The starting design was a nanobody of 125 residues, modelled against a MoaF-related domain-containing protein from Algoriphagus. It lay across the target's strands and neighboring loops, using all three complementarity-determining regions (CDRs) and part of its framework. Structures and outcomes alike were computed rather than measured, and each mutation was judged by the quality of the predicted interface.

Target sequence: MNDSQTLDENSVTYNYPDLGTVKVDFQDGLLTYEWTEGHFAGLKREGYPYQSKLIGDKIYMFTWLEKPHYSFVTVVLNLTQNTMQSSAILNPQTEEEMSLFHSGNIKSHTLKQ

Starting nanobody sequence: DVQLVESGGGLVNPGGSLRLSCAASGRTSNIVLIGWFRQAPGKEREFVVAIDRRGITDDAVSLEGRFTISRDNAKNTVYLQINSLRPEDTAVYYCASLNPYRDESTGLYGLKFYWGQGTLVTVSS

Computed backbone of the complex, before any changes:
Amino acid sequence: MNDSQTLDENSVTYNYPDLGTVKVDFQDGLLTYEWTEGHFAGLKREGYPYQSKLIGDKIYMFTWLEKPHYSFVTVVLNLTQNTMQSSAILNPQTEEEMSLFHSGNIKSHTLKQ
Amino acid sequence: DVQLVESGGGLVNPGGSLRLSCAASGRTSNIVLIGWFRQAPGKEREFVVAIDRRGITDDAVSLEGRFTISRDNAKNTVYLQINSLRPEDTAVYYCASLNPYRDESTGLYGLKFYWGQGTLVTVSS
């Protein structure tokens, strides 16, 4: 069973209700994301080393540390249902540490199914 | 909840500068991100610039660095410095914050926007 899968040379676009739409691009072991719809449309952050894994049939997980913002983010993509879940730890090991969960829908992707 | 109040808008000549203020009150201690947005007549509201709790800023690439955000934590106030003003910068400028909220159905936390009422900036043509 193959437990790991690179996402390099692919992209995924997903929508968070009430926050907006994000496009994530994977290239050379790094991810870049841009908000393409919603209040933050035009905000882009880039150059984050990431890890990814195929964790079930058409279910991908990827994770990264957003260093200057001090956030640790994990996303799970379900390509069969076109859903996503995200978990973020903000400001870990400080008094402002918090855990956030969001759910959303995949709008498009280039990943093989 | 958080209340945000913008001030400092007005009429300015092209090439001029303006500083807007956003005073935050209420539950300000858990603001994740606070920033500025604008809506020109007949256009959608667009992102301008934001600052997080660590002082890291993000701005819209299309604005060419003419917009600078700063923060005074003691006063719970953020500022928008707008330089080299152009007629296309005419808009209502809004302050907004992202704050945690608890989803009652799951007990988990997400993020929610809180918005000010806006302040009008008019650049003469």

Residues are numbered sequentially along each chain, not by an antibody scheme. The target's H39 and F40 loop nestled among the binder's L33, F37, F47, L98, F113 and W115. CDR2 faced target R45, H69 and E96, while CDR3 ran alongside the strand from M98 to H102. This design was the initial running best, on which variants were built and against which they were compared.

The first variant combined L33→I, D52→T and L108→I, and was far less likely to bind, by the model. L33 in CDR1 had rested on target F40, D52 in CDR2 had hydrogen-bonded to H69, and L108 in CDR3 had covered F101. Each replacement branches close to the backbone, which may have spoiled the fit, but no reliable pose emerged and no single mutation could be blamed.

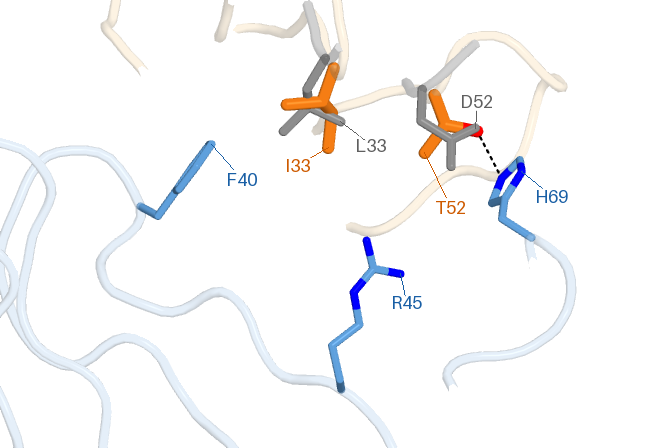
L33→I and D52→T near target F40, R45 and H69, with old side chains in gray, new ones in orange and target residues in blue. Dashes in these pictures mark polar contacts in a single prediction; the discussion ignores those that don't recur across predictions.

L108→P alone was expected to give a much weaker binder. The leucine's contact with target F101 gave way to an uncertain pose. Proline has less reach and constrains the backbone, so it may also have disturbed the main-chain hydrogen bond between the binder's neighboring Y109 and F101.

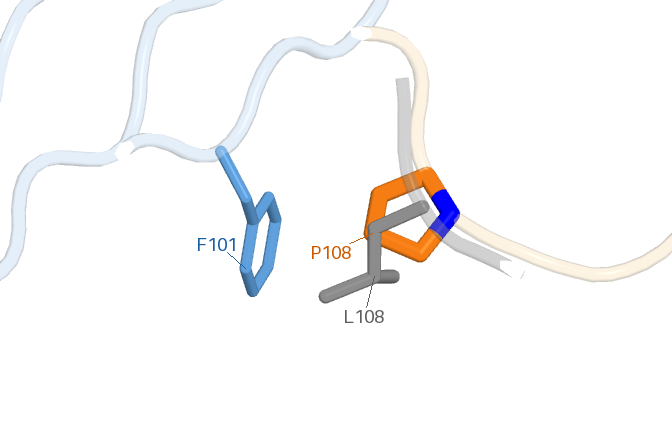
L108→P beside target F101.

With L111→W in CDR3, the modelled chance of binding fell sharply. Leucine had lain against target L100 and H102, with its backbone hydrogen-bonded to H102. The model could not place the variant with confidence, perhaps because the large indole ring kept the loop from approaching the strand.

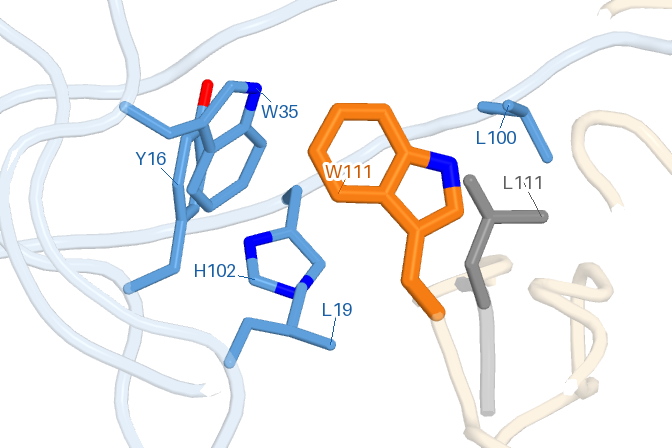
L111→W among target Y16, L19, W35, L100 and H102.

F113→R, also in CDR3, made for a far weaker expected binder. Phenylalanine had sat among target L19, H39 and F40, and the arginine variant found no dependable pose. Burying a charge in this largely nonpolar patch was probably costly.

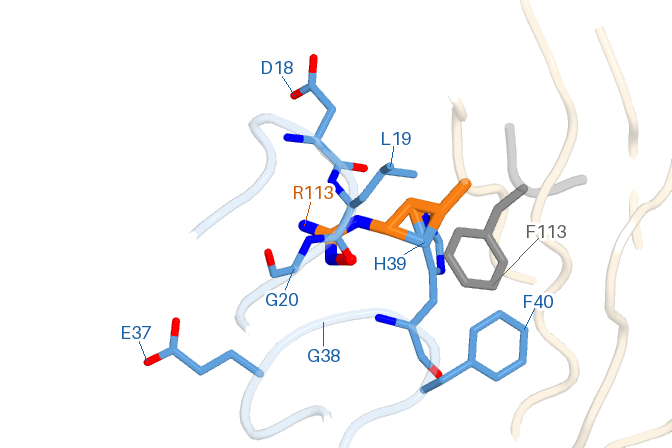
F113→R near target D18, L19, H39 and F40.

The mutation D58→E in CDR2 left the nanobody much less likely to bind, by the model. Aspartate had touched target L43 and formed a salt bridge with R45. Glutamate kept the charge, yet the pose became unreliable, suggesting that an extra methylene put the carboxylate out of position.

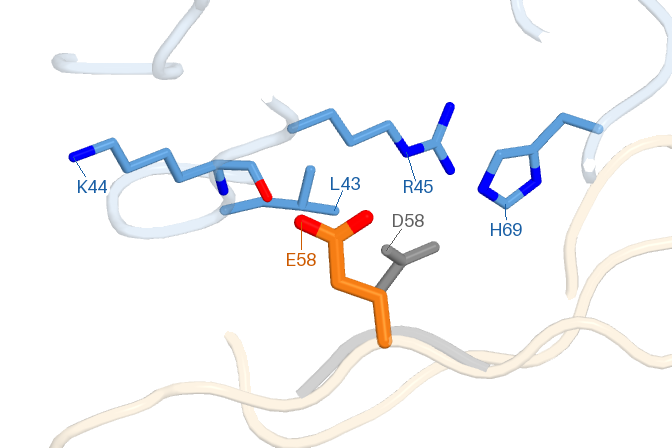
D58→E, laid onto the earlier design's pose, with target L43, K44, R45 and H69.

R53→F in CDR2 was expected to weaken binding. Phenylalanine still touched target E96 and also reached N91, but arginine's salt bridge to E96 was gone, and the binder's R54 lost contact with H69. The ring was apparently a poor substitute for a complementary charge.

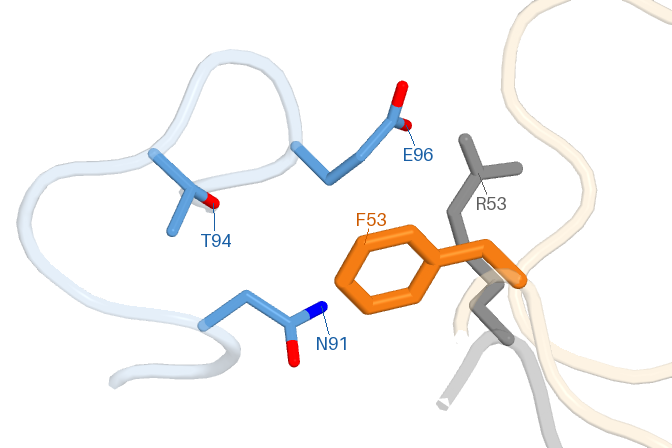
R53→F near target N91, T94 and E96.

For D58→N, the model judged binding far less likely and offered no trustworthy pose. Asparagine is about the size of aspartate but cannot form a salt bridge with target R45. Together with the glutamate result, this implied that both charge and length mattered.

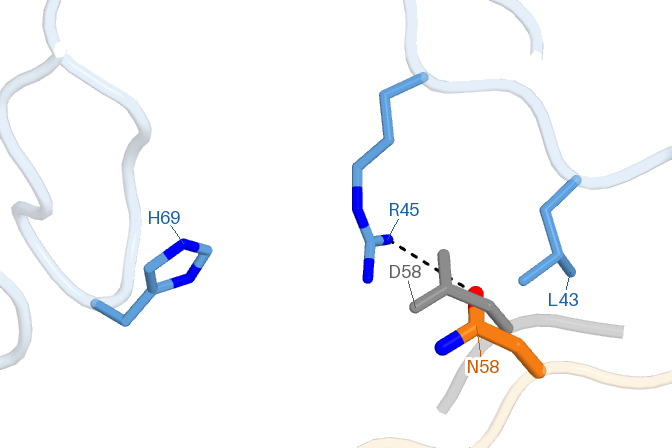
D58→N with target L43, R45 and H69.

Next came D52→H, P100→F and G110→Q together, and the result was expected to be a much weaker binder. D52 had bonded to target H69, while in CDR3, P100 had met M98 and G110 had only grazed L100, F101 and H102. All the replacements added bulk, but without a credible pose their effects could not be separated.

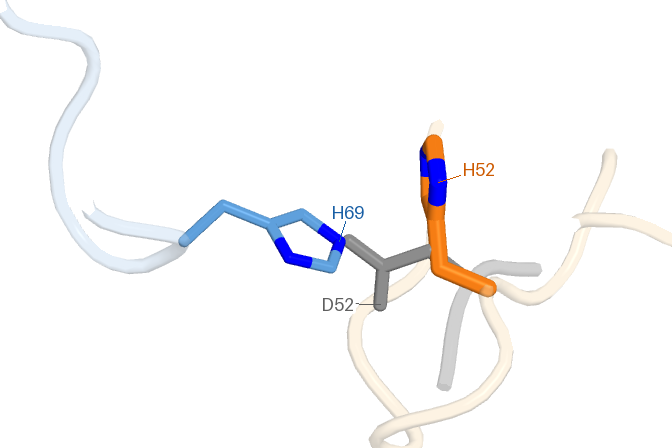
D52→H beside target H69.

A variant carrying D58→F, L108→R and Y109→P was likewise far less likely to bind, by the model, and had no settled pose. It removed the acid facing target R45 and put a charge where leucine had covered F101. Proline also lacks an amide hydrogen, which could have undermined Y109's backbone pairing with F101. Any of these might have sufficed.

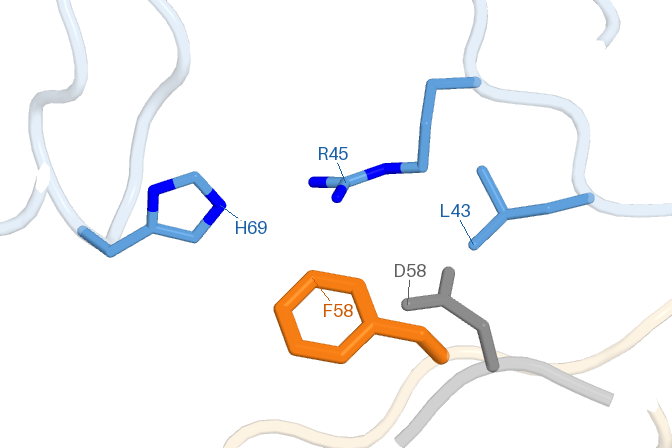
D58→F with target L43, R45 and H69.

Pairing I56→V in CDR2 with F113→L produced a stronger expected binder. Valine retained isoleucine's contacts with target P68 and H69, and leucine stayed against H39 and F40 while losing L19. Smaller hydrophobic side chains may have seated more easily, though the contacts did not explain the gain or show which mutation supplied it. Both were carried forward as the running best.

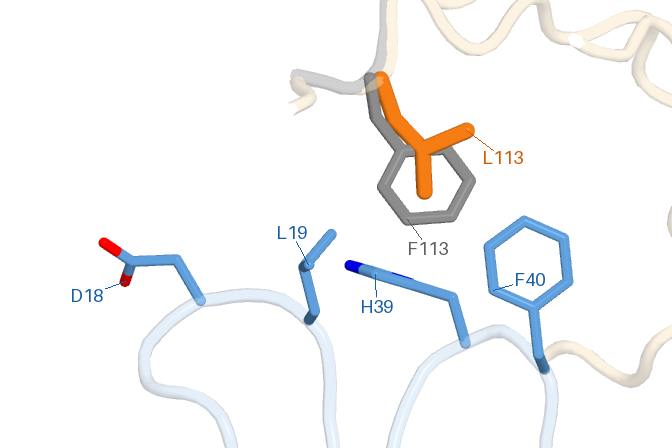
F113→L near target D18, L19, H39 and F40.

On that background, R54→V in CDR2 with L111→I greatly lowered the modelled likelihood of binding. Isoleucine kept leucine's contacts and added target L19. Valine, however, touched H69 without reaching Y70 as arginine had, and the binder's D52 and V56 lost their interactions with H69. A loosened CDR2 was a plausible cause, although neither mutation was tested alone.

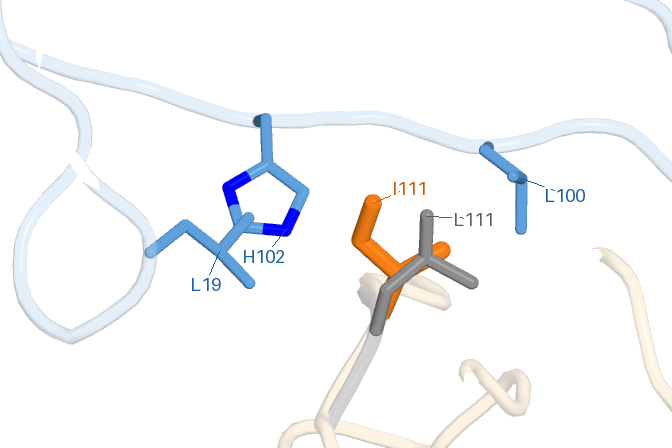
L111→I with target L19, L100 and H102.

D52→N was expected to be a weaker binder than the running best. Aspartate had leaned on target H69 and hydrogen-bonded to it, whereas asparagine scarcely reached it. The binder's D58 picked up a hydrogen bond to H69, but its L33 slipped off F40. The carboxylate seemed the better partner for this histidine.

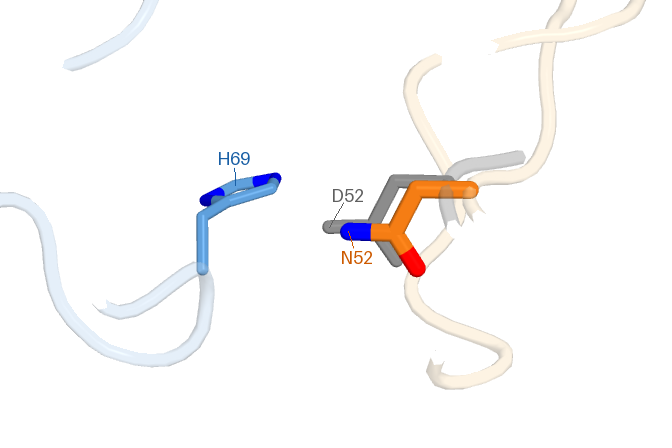
D52→N beside target H69.

With D58→Q and L113→M, binding became much less likely, by the model, and the pose was uncertain. Methionine offered a more flexible chain where leucine had met target H39 and F40. Glutamine sacrificed both the charge and the length of the aspartate facing R45, making it the likelier cause given the earlier single mutations there.

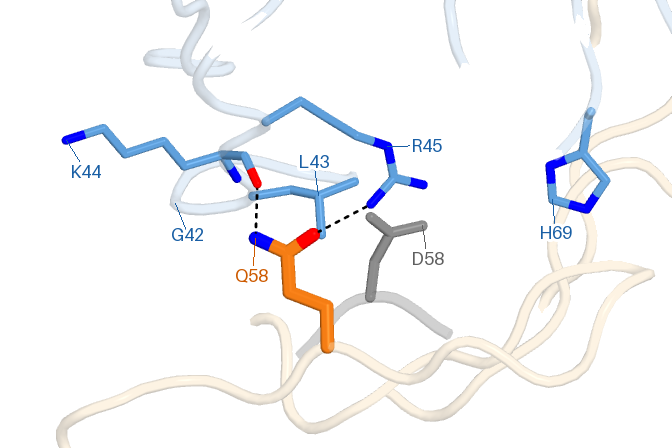
D58→Q with target G42, L43, K44, R45 and H69.

P100→Y gave a far weaker expected binder. The compact proline had fitted against target M98, while the tyrosine variant could not be placed reliably. Tyrosine may have crowded the strand, or CDR3 may have needed proline's rigidity.

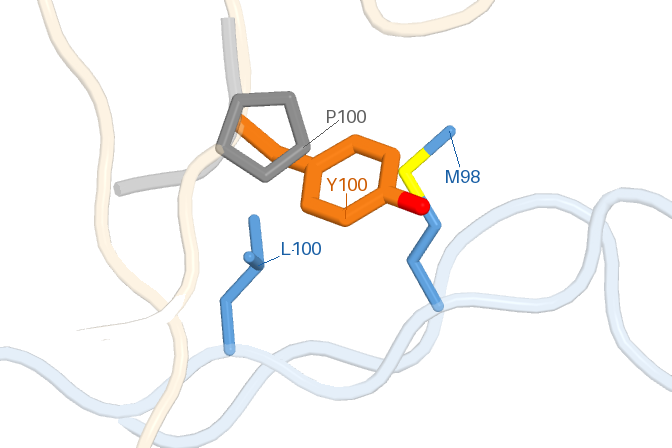
P100→Y near target M98 and L100.

The combination of L33→E, P100→N and G110→I was far less likely to bind, by the model. It brought a charge to the position facing target F40, replaced the proline at M98, and added bulk where glycine had skimmed L100, F101 and H102. With no dependable pose, the loss could not be assigned to any one change.

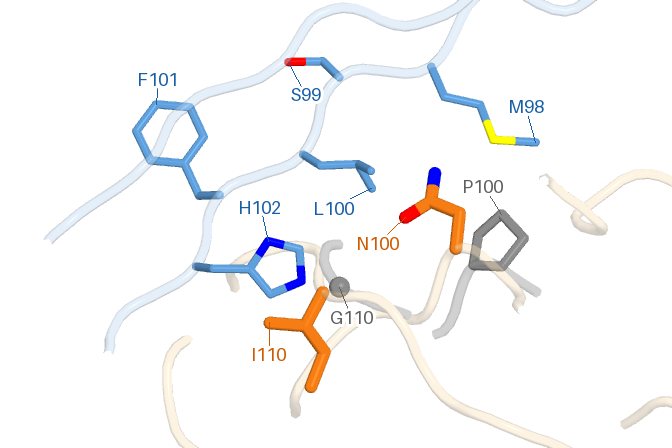
G110→I and P100→N along the target strand from M98 to H102.

Introducing I31→T in CDR1, D59→H in CDR2 and L111→G yielded a stronger expected binder. Position 31 made no lasting target contact before or after, and H59 only brushed G42 and L43, much as aspartate had brushed G42. Glycine gave up leucine's side-chain contacts but preserved the backbone hydrogen bond to H102. Elsewhere, the binder's D58 gained a hydrogen bond to H69 and its P100 reached target L100, while its L98 left F40. Less bulk at 111 may have let CDR3 settle, but the mutations shared the credit. All three entered the running best.

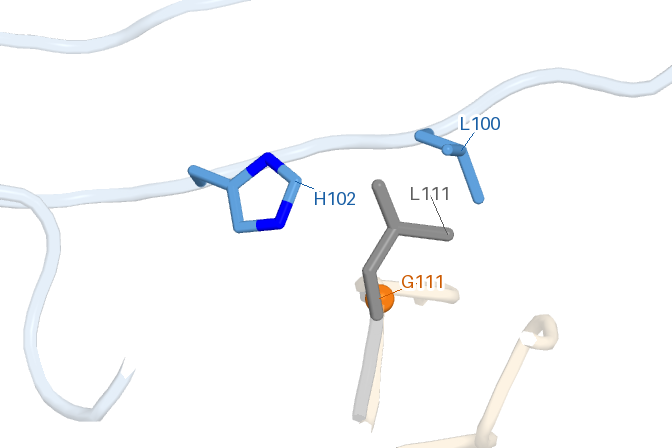
L111→G with target L100 and H102.

G110→I, now on its own, made binding more likely still, by the model, and was kept. Where glycine had made only glancing contact, isoleucine lay against target H102, probably adding useful nonpolar surface. Its earlier appearance in a poor variant could reflect the accompanying mutations or the leucine then at 111.

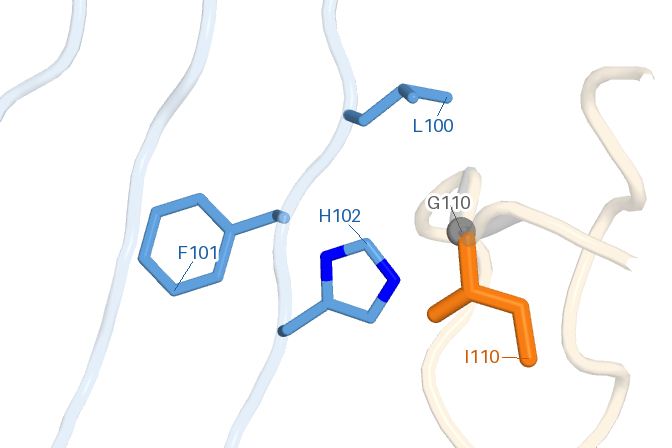
G110→I with target L100, F101 and H102.

This variant was the overall best, carrying I31→T, I56→V, D59→H, G110→I, L111→G and F113→L. It had a confidently modelled interface and was expected to be a far stronger binder than the starting design.

Final nanobody sequence: DVQLVESGGGLVNPGGSLRLSCAASGRTSNTVLIGWFRQAPGKEREFVVAIDRRGVTDHAVSLEGRFTISRDNAKNTVYLQINSLRPEDTAVYYCASLNPYRDESTGLYIGKLYWGQGTLVTVSS

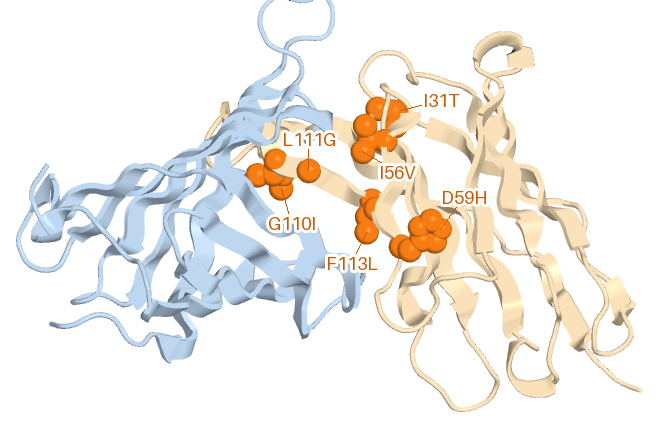
The final complex, with the target in pale blue, the binder in pale orange and side chains that differ from the start as orange spheres.

The predictions favored a binder that surrounded target H39 and F40 with nonpolar side chains, here L33, F37, F47, L113 and W115, and they disfavored arginine at 113. In CDR2 they favored precise polar partners: aspartate at 52 for target H69, arginine at 53 for E96 and, most clearly, aspartate at 58 for R45, where even glutamate and asparagine fared badly. The binder's R54 against Y70 and V56 against P68 and H69 completed that region.

Along the target strand from M98 to H102, the preferred CDR3 had proline at 100, leucine at 108, isoleucine at 110 and backbone hydrogen bonds from Y109 and G111. The changes to avoid, by the model, were proline at 108, large aromatic rings at 100 or 111, and any loss of CDR2's charge pairs.